# Fitting a minibinder to the loops of a Knr4/Smi1-like domain

The site on this bacterial Knr4/Smi1-like domain-containing protein posed an awkward chemical problem. It was made entirely of loops, with aromatic rings and prolines mixed among acids, amides and exposed backbone. A binder had to cover the greasy parts without stranding the polar ones.

Target sequence: MNKLSVLVEKIKSDWSVSRKAVHFGQECPFLLRSEFSDGIAGDVAIDGVPDSACELTHFWKISERADLFKDDEYGQWGVEVLSPQEAIEETARQRQIRNRDFLDGDVVFARFYGDSDLLLMDSVGAVYVALPLDCRSDWPRVADSFEDFLENLTNSQGAKYWEPPKGSR

Starting minibinder, 85 residues: GEIIYDSSQVTIEKLSENTYRVYIGAGDEESARKKSKEVIKWRALLKLIAYGIDAKYEEVEYKGIVYSEKYEAYFNYVLATPKNR

Here is the predicted structure of the unmutated complex.
Amino acid sequence: MNKLSVLVEKIKSDWSVSRKAVHFGQECPFLLRSEFSDGIAGDVAIDGVPDSACELTHFWKISERADLFKDDEYGQWGVEVLSPQEAIEETARQRQIRNRDFLDGDVVFARFYGDSDLLLMDSVGAVYVALPLDCRSDWPRVADSFEDFLENLTNSQGAKYWEPPKGSR
Amino acid sequence: GEIIYDSSQVTIEKLSENTYRVYIGAGDEESARKKSKEVIKWRALLKLIAYGIDAKYEEVEYKGIVYSEKYEAYFNYVLATPKNR
């Protein structure tokens, strides 16, 4: 079992039933849960995504969509990992709206519940948060890969771990 | 009051020794009105903690929605009154 599959099974084991999370040392007042769909069958091609998104293609064979650390009560916290078709459509939509902020090879692969933040993978597989009101130069780089993103998000129990401002450490 | 952090997503304004106002960006008015007060309070608390302000969730009160000309967007905002400041 590769590391990505191990991470997914860990999240399923720990977070498939709604539970309390701790964010930055404080107990979250609403419960969070993660849910994974069936994966796309291994013999089904996933077309229309850049080669740089090969790690996403691997994930989609494990789970076609996912809700990660989603609050069940309000539906306004958590990460929605998009299916391949949804990712292609969201990427196209964002390029239409915000072409100046997107580079060749960018893929939008997830949305945040409760706000307009998006998760984006660049041409080398790094993960950024695309902020709705800021230019690309302000978008935080939150992980070196999808696997690192998933691990960081899990270690933070679904917190937006990239949001501590500069100098907060 | 003194602005101690200012961005399109979050603004923290110190009003007095033990009182802060926190604005959470929401985009358009409809989006701002749909936000859960609990989630907004949580977002605000986490930003205060990140800035070293020792606040608790029960010390955060939802206040309402305002429009920011600077960011051309609506913000939900809260009042935080942490004890022992």

All complexes here were modelled and all outcomes predicted from them, with nothing measured. Each candidate was compared with its parent, the best design up to that point, and only improvements were carried forward.

## Helix 2 and the target's aromatic loops

The first candidate combined V39E, R43W and Y51F on binder helix 2. Val39 had touched target Phe30, Tyr74 and Gln76, Arg43 target Trp77, and Tyr51 target Pro165. The trio was flagged as probably much looser than the parent. Glu39 lost target Tyr74 and sat near target Asp71, suggesting charge repulsion, though the other mutations may have contributed.

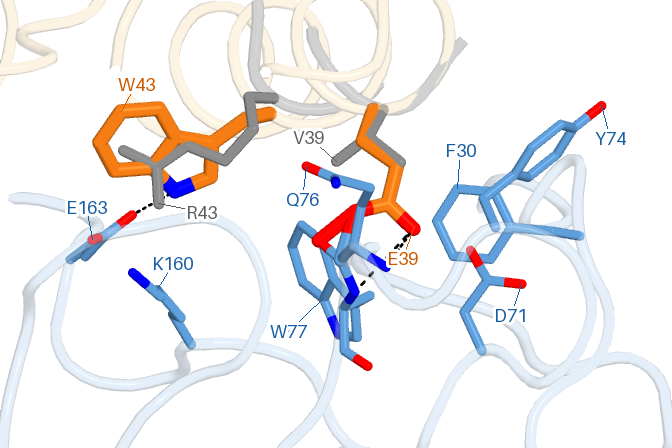
V39E and R43W near target Phe30, Asp71 and Trp77, with old side chains gray, new ones orange and target residues blue. Dashes in these pictures mark polar contacts in a single prediction; some don't hold up in repeat predictions, and the text doesn't count them.

V39L changed that same valine alone. This binder was predicted to underperform the parent. Leucine kept the valine's partners and added target Trp77, so lost contacts were no explanation. The smaller, branched valine may simply have fitted better.

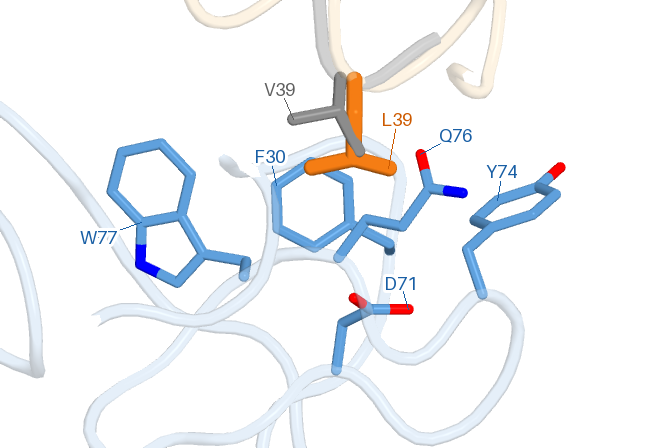
V39L among target Phe30, Tyr74, Gln76 and Trp77.

Next came K35A, A50Q and A55K. Loop residue Lys35 had hydrogen-bonded to the target's Gly114 backbone, helical Ala50 had touched target Pro164, and loop residue Ala55 had grazed target Gln26. With these built in, the target was expected to find a looser partner. Gln50 reached target Phe24 and Glu163, but perhaps that could not offset losing the Gly114 bond and binder Tyr57's contact with target Pro29.

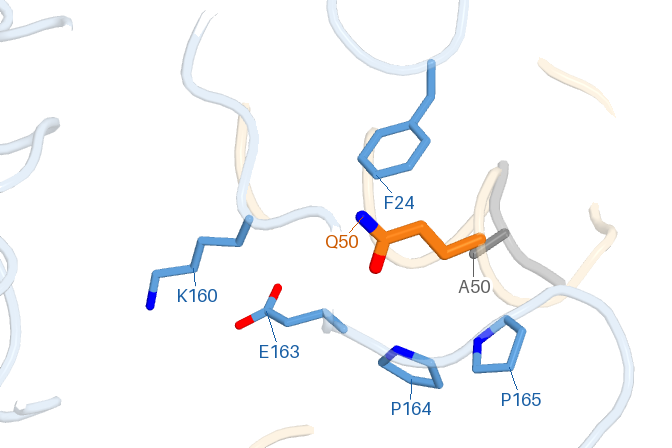
A50Q beside target Phe24, Glu163 and Pro164.

Y5E, L46V and A50D changed a strand tyrosine with no steady contact, a helical leucine against target His23 and Phe24, and Ala50 again. In the modelled complex, this variant bound far less favorably than the parent. Val46 lost His23, while Asp50 lay against target Pro164 and Pro165, plausibly a poor home for a carboxylate.

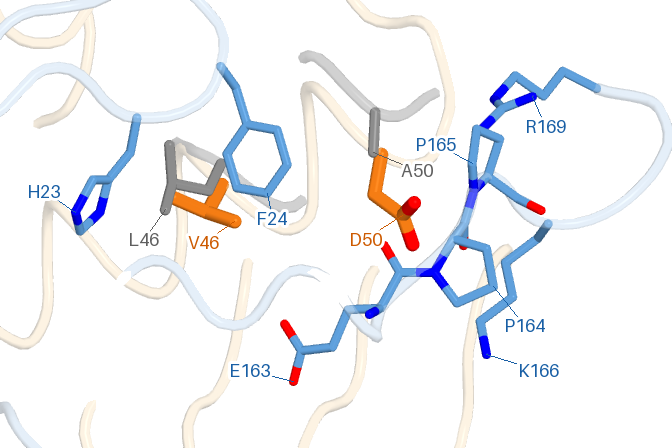
A50D and L46V near target His23, Phe24, Pro164 and Pro165.

W42Y replaced a helix 2 tryptophan that hydrogen-bonded to target His23 and lay against target Trp77 and the stretch from Gln26 to Phe30. It came out as probably tighter than the parent and was kept. Tyrosine retained the bond and most of the packing, giving up Gln26 and Glu27, while binder Leu46 traded target Phe24 for Gln26. The smaller ring may have let the helix settle more comfortably.

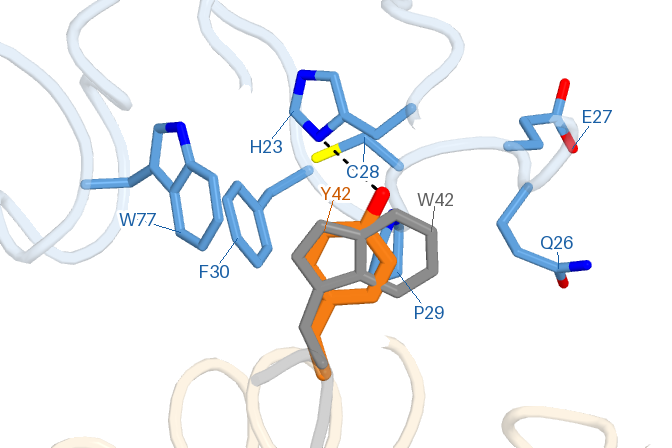
W42Y against target His23, Cys28, Pro29, Phe30 and Trp77.

E38V, V39D and Y42I altered that tyrosine along with Glu38 and Val39, both of which touched target Tyr74. The binder was predicted to fall far short of its parent. It could not be placed reliably on the target, so blaming the lost ring or the added acid remained guesswork.

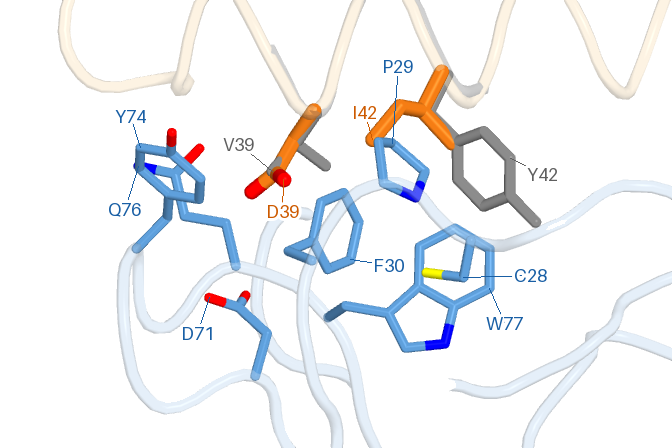
Y42I and V39D, laid onto the earlier design's pose, near target Phe30, Asp71 and Trp77.

Y42V changed only the tyrosine nestled among target His23, Pro29, Phe30 and Trp77. Given this mutation, the target was expected to meet a much looser partner. Again no dependable binding geometry emerged. Valine was presumably too short to fill the space the ring had occupied.

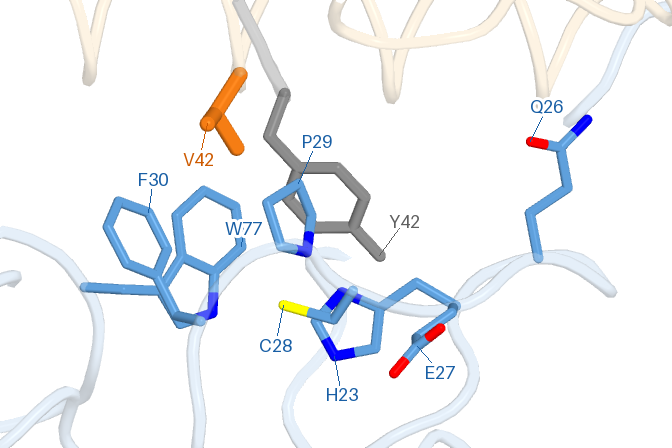
Y42V with target His23, Pro29, Phe30 and Trp77.

## The flank around target Pro132 and Leu133

G25F put a side chain on binder strand 3, where glycine had made no lasting contact. In the computed complex, the variant bound more favorably than the parent, and it was carried forward. Phe25 rested on target Pro132 and Leu133, and binder Gln9 also reached Pro132. Covering more of this nonpolar patch was the likely benefit.

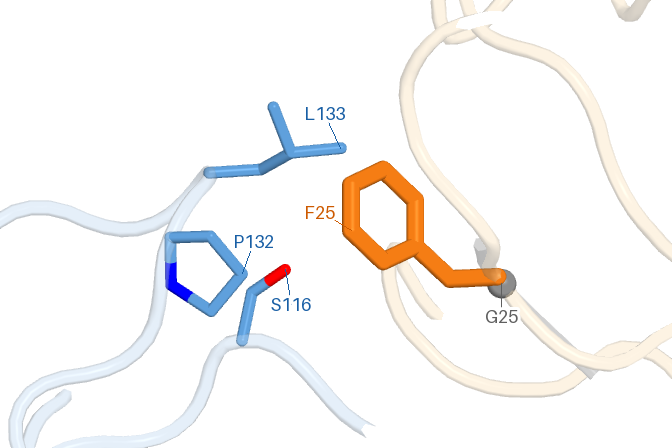
G25F beside target Ser116, Pro132 and Leu133.

Q9F, L46Q and Y57R followed. The binder's loop residues Gln9 and Tyr57 had touched target Pro132 and Pro29 respectively, and Leu46 had touched target His23, Gln26 and Trp77. The set was flagged as probably far looser than the parent. Phe9 moved against target Asp115, Gln46 touched only target Phe24, and Arg57 stayed on Pro29. Binder Ser8 gained hydrogen bonds, but poorer nonpolar packing may have outweighed them.

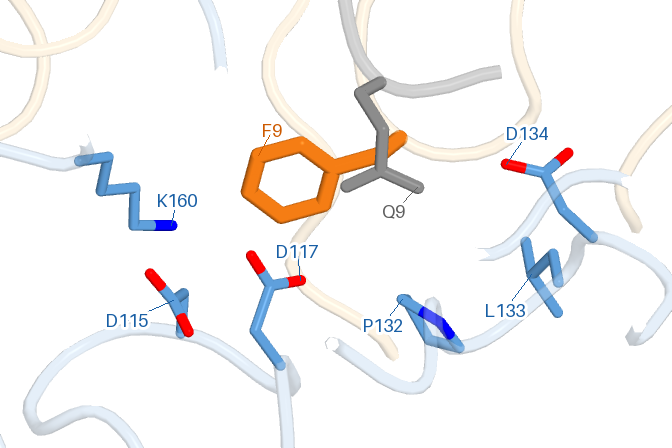
Q9F near target Asp115, Asp117 and Pro132.

## The edges at target Gln76 and Gln26

S36G removed a side chain from the loop before helix 2. Ser36 had leaned on target Tyr74 and Gln76, with its backbone hydrogen-bonded to Gln76. The glycine binder was predicted to underperform the parent. The bond survived but the packing did not, and added loop flexibility may also have cost something.

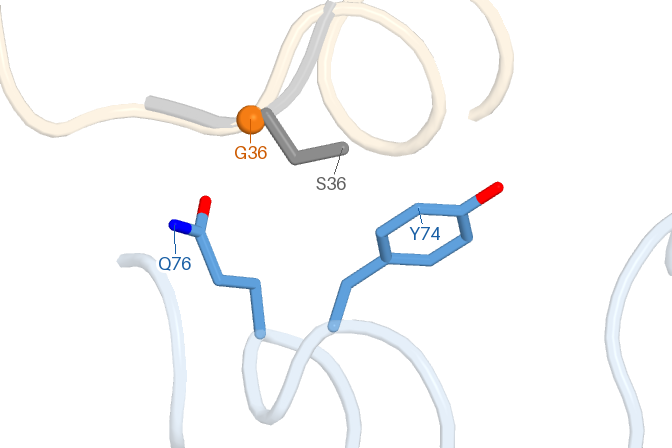
S36G beside target Tyr74 and Gln76.

L45K replaced a helix 2 leucine that only brushed target Gln26. With lysine installed, the target was expected to find an essentially unchanged partner. Lysine made the same glancing contact, so its charge could probably stay in water.

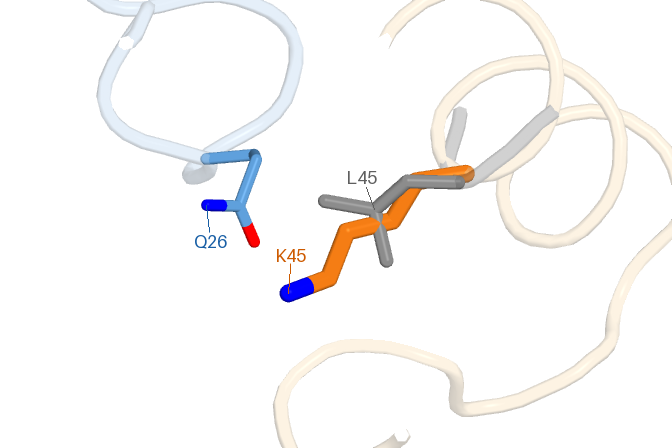
L45K near target Gln26.

S36P returned to the serine whose backbone bonded to target Gln76. As modelled, this variant bound far less favorably than the parent. Proline kept the packing, but it has no backbone NH, and the bond vanished. Binder Lys34 also lost its backbone bond to Gln76, and Phe25 left target Pro132, suggesting a wider disturbance that a new bond from Lys35 to Gln76 could not repair.

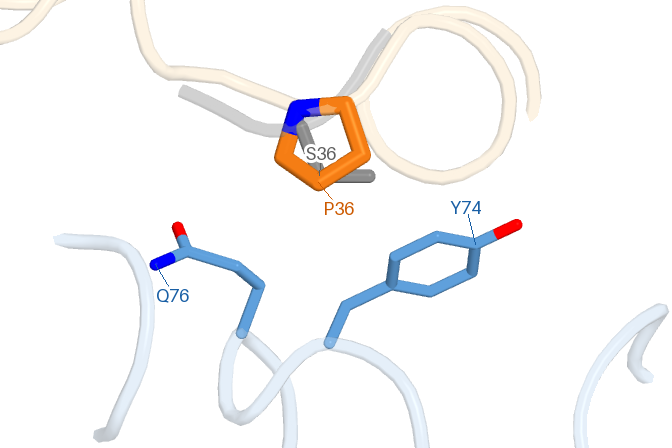
S36P against target Tyr74 and Gln76.

S36T added a methyl group to the same serine beside target Tyr74 and Gln76. It registered as probably indistinguishable from the parent. Threonine preserved the Tyr74 contact and the backbone bond, apparently the important features, while exchanging packing on Gln76 for another hydrogen bond.

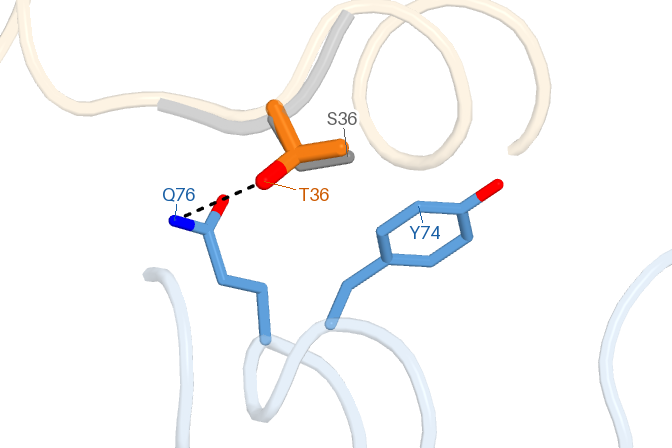
S36T next to target Tyr74 and Gln76.

K35Y, S36A and Y57L changed that serine, the lysine bonded to target Gly114, and the tyrosine on target Pro29. This binder was predicted to match the parent. Tyr35 lay against target Gly114 and Asp115, Leu57 still covered Pro29, and Ala36 kept target Tyr74 and the backbone bond. The serine hydroxyl looked dispensable, although opposing effects could have cancelled.

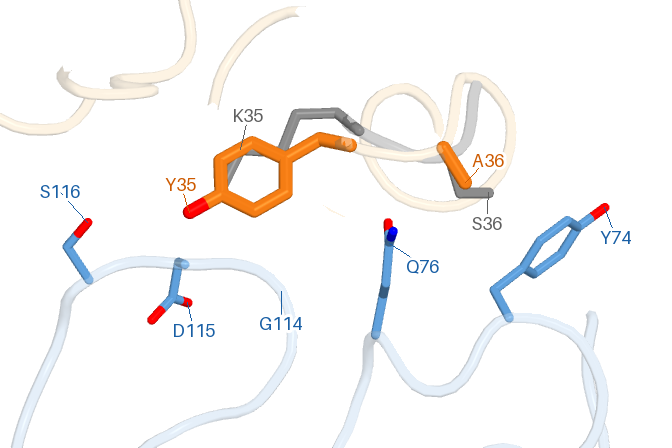
K35Y and S36A near target Tyr74, Gln76, Gly114 and Asp115.

## Both ends of helix 2 and the surrounding contacts

S36H, I49T and A50I arrived together. In the parent, Ser36 sat on target Tyr74 and Gln76, Ile49 touched target Gln26, and Ala50 touched target Pro165 and shared a backbone bond with target Gly167. With all three introduced, the target was expected to find a tighter partner, and this candidate became the parent.

His36 kept the serine's contacts. Thr49 hydrogen-bonded to target Gln26, as did the backbone of binder Ala55, and Ile50 spread across target Phe24, Glu163 and Pro164. Pairing the amide and burying more nonpolar surface were both plausible gains, but no mutation was tested alone.

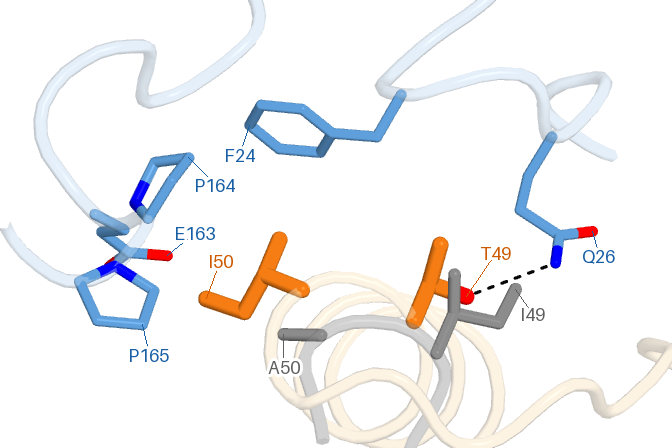
A50I and I49T with target Phe24, Gln26, Glu163 and Pro164.

Q9M replaced the loop glutamine then touching target Leu131 and Pro132. In the modelled complex, it bound about as favorably as the parent. Methionine touched only Pro132, so the greasier side chain apparently found little extra to cover.

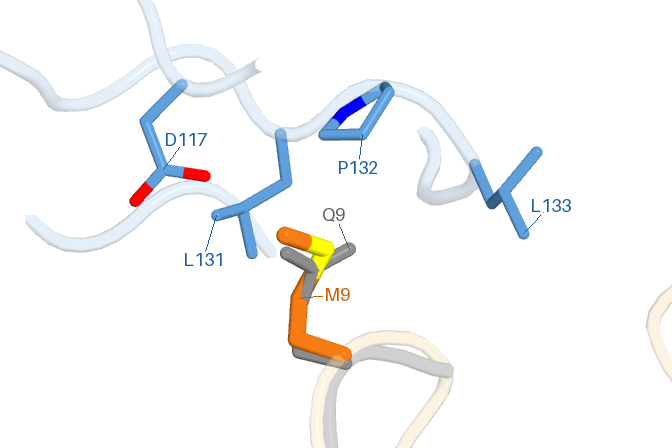
Q9M near target Leu131, Pro132 and Leu133.

F25L, K35I and Y42F changed the ring on target Pro132 and Leu133 and the residues hydrogen-bonded to target Gly114 and His23. The combination was flagged as probably level with the parent. Leu25 held only Leu133, and Ile35 touched target Gln76 and Gly114. Phe42 lost His23 and Phe30 but lay along target Gln26 through Pro29 and kept Trp77. Binder Arg43 also lost its bonds to the target backbone. The ring at 42 seemed to matter more than its hydroxyl, though the accompanying mutations blurred that inference.

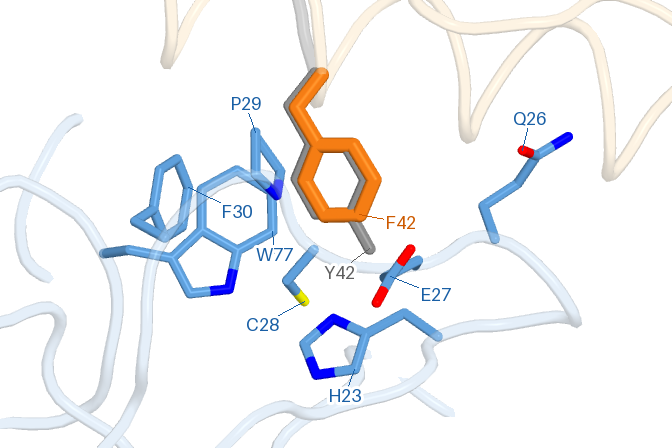
Y42F among target His23, Gln26, Pro29 and Trp77.

Y51T shortened a helix 2 residue resting on target Pro165. The binder was predicted to match its parent. Threonine made no steady contact, and binder Lys47 lost its salt bridge to target Glu163, suggesting that neither interaction contributed much.

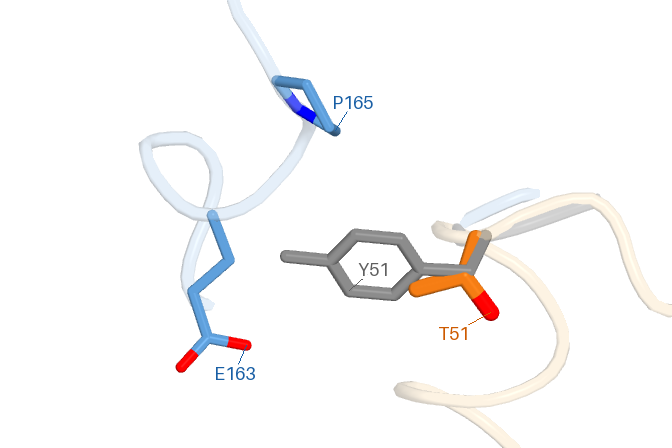
Y51T near target Glu163 and Pro165.

## The whole interface

The best design carried G25F, S36H, W42Y, I49T and A50I. It was predicted to bind far better than the start, with a confidently modelled interface.

Final sequence: GEIIYDSSQVTIEKLSENTYRVYIFAGDEESARKKHKEVIKYRALLKLTIYGIDAKYEEVEYKGIVYSEKYEAYFNYVLATPKNR

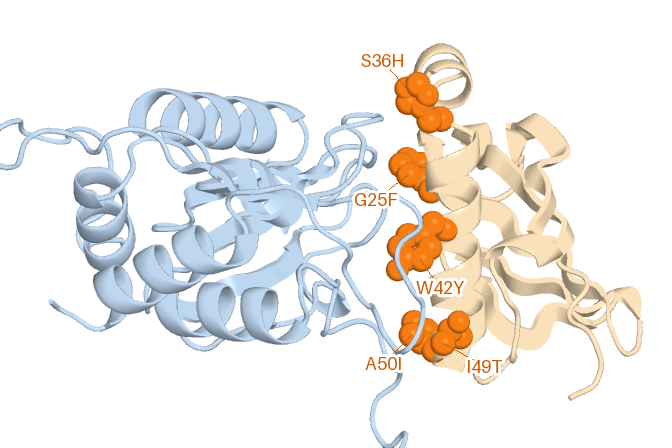
The final complex, with the target pale blue, the binder pale orange and side chains that differ from the start as orange spheres.

The predictions favored an aromatic anchor at binder position 42 against target Pro29 and Trp77, with tyrosine ahead of tryptophan and phenylalanine tolerated in combination. Around it they favored valine at 39 and a hydrophobic side chain at 25 to cover target Leu133. Position 36 did best with a side chain touching target Tyr74 and a backbone free to bond to target Gln76. His36, a hydrogen-bonding Thr49 and a nonpolar Ile50 were favored as a set. Arg43, which ended up paired with target Asp115, and Leu46 stayed in the interface, though neither was probed alone. Positions 45 and 51 were more forgiving.

The predictions disfavored small aliphatic residues at 42, leucine at 39, and glycine or proline at 36. Acids at 39 or 50 also looked worth avoiding, although that evidence came only from candidates with several mutations.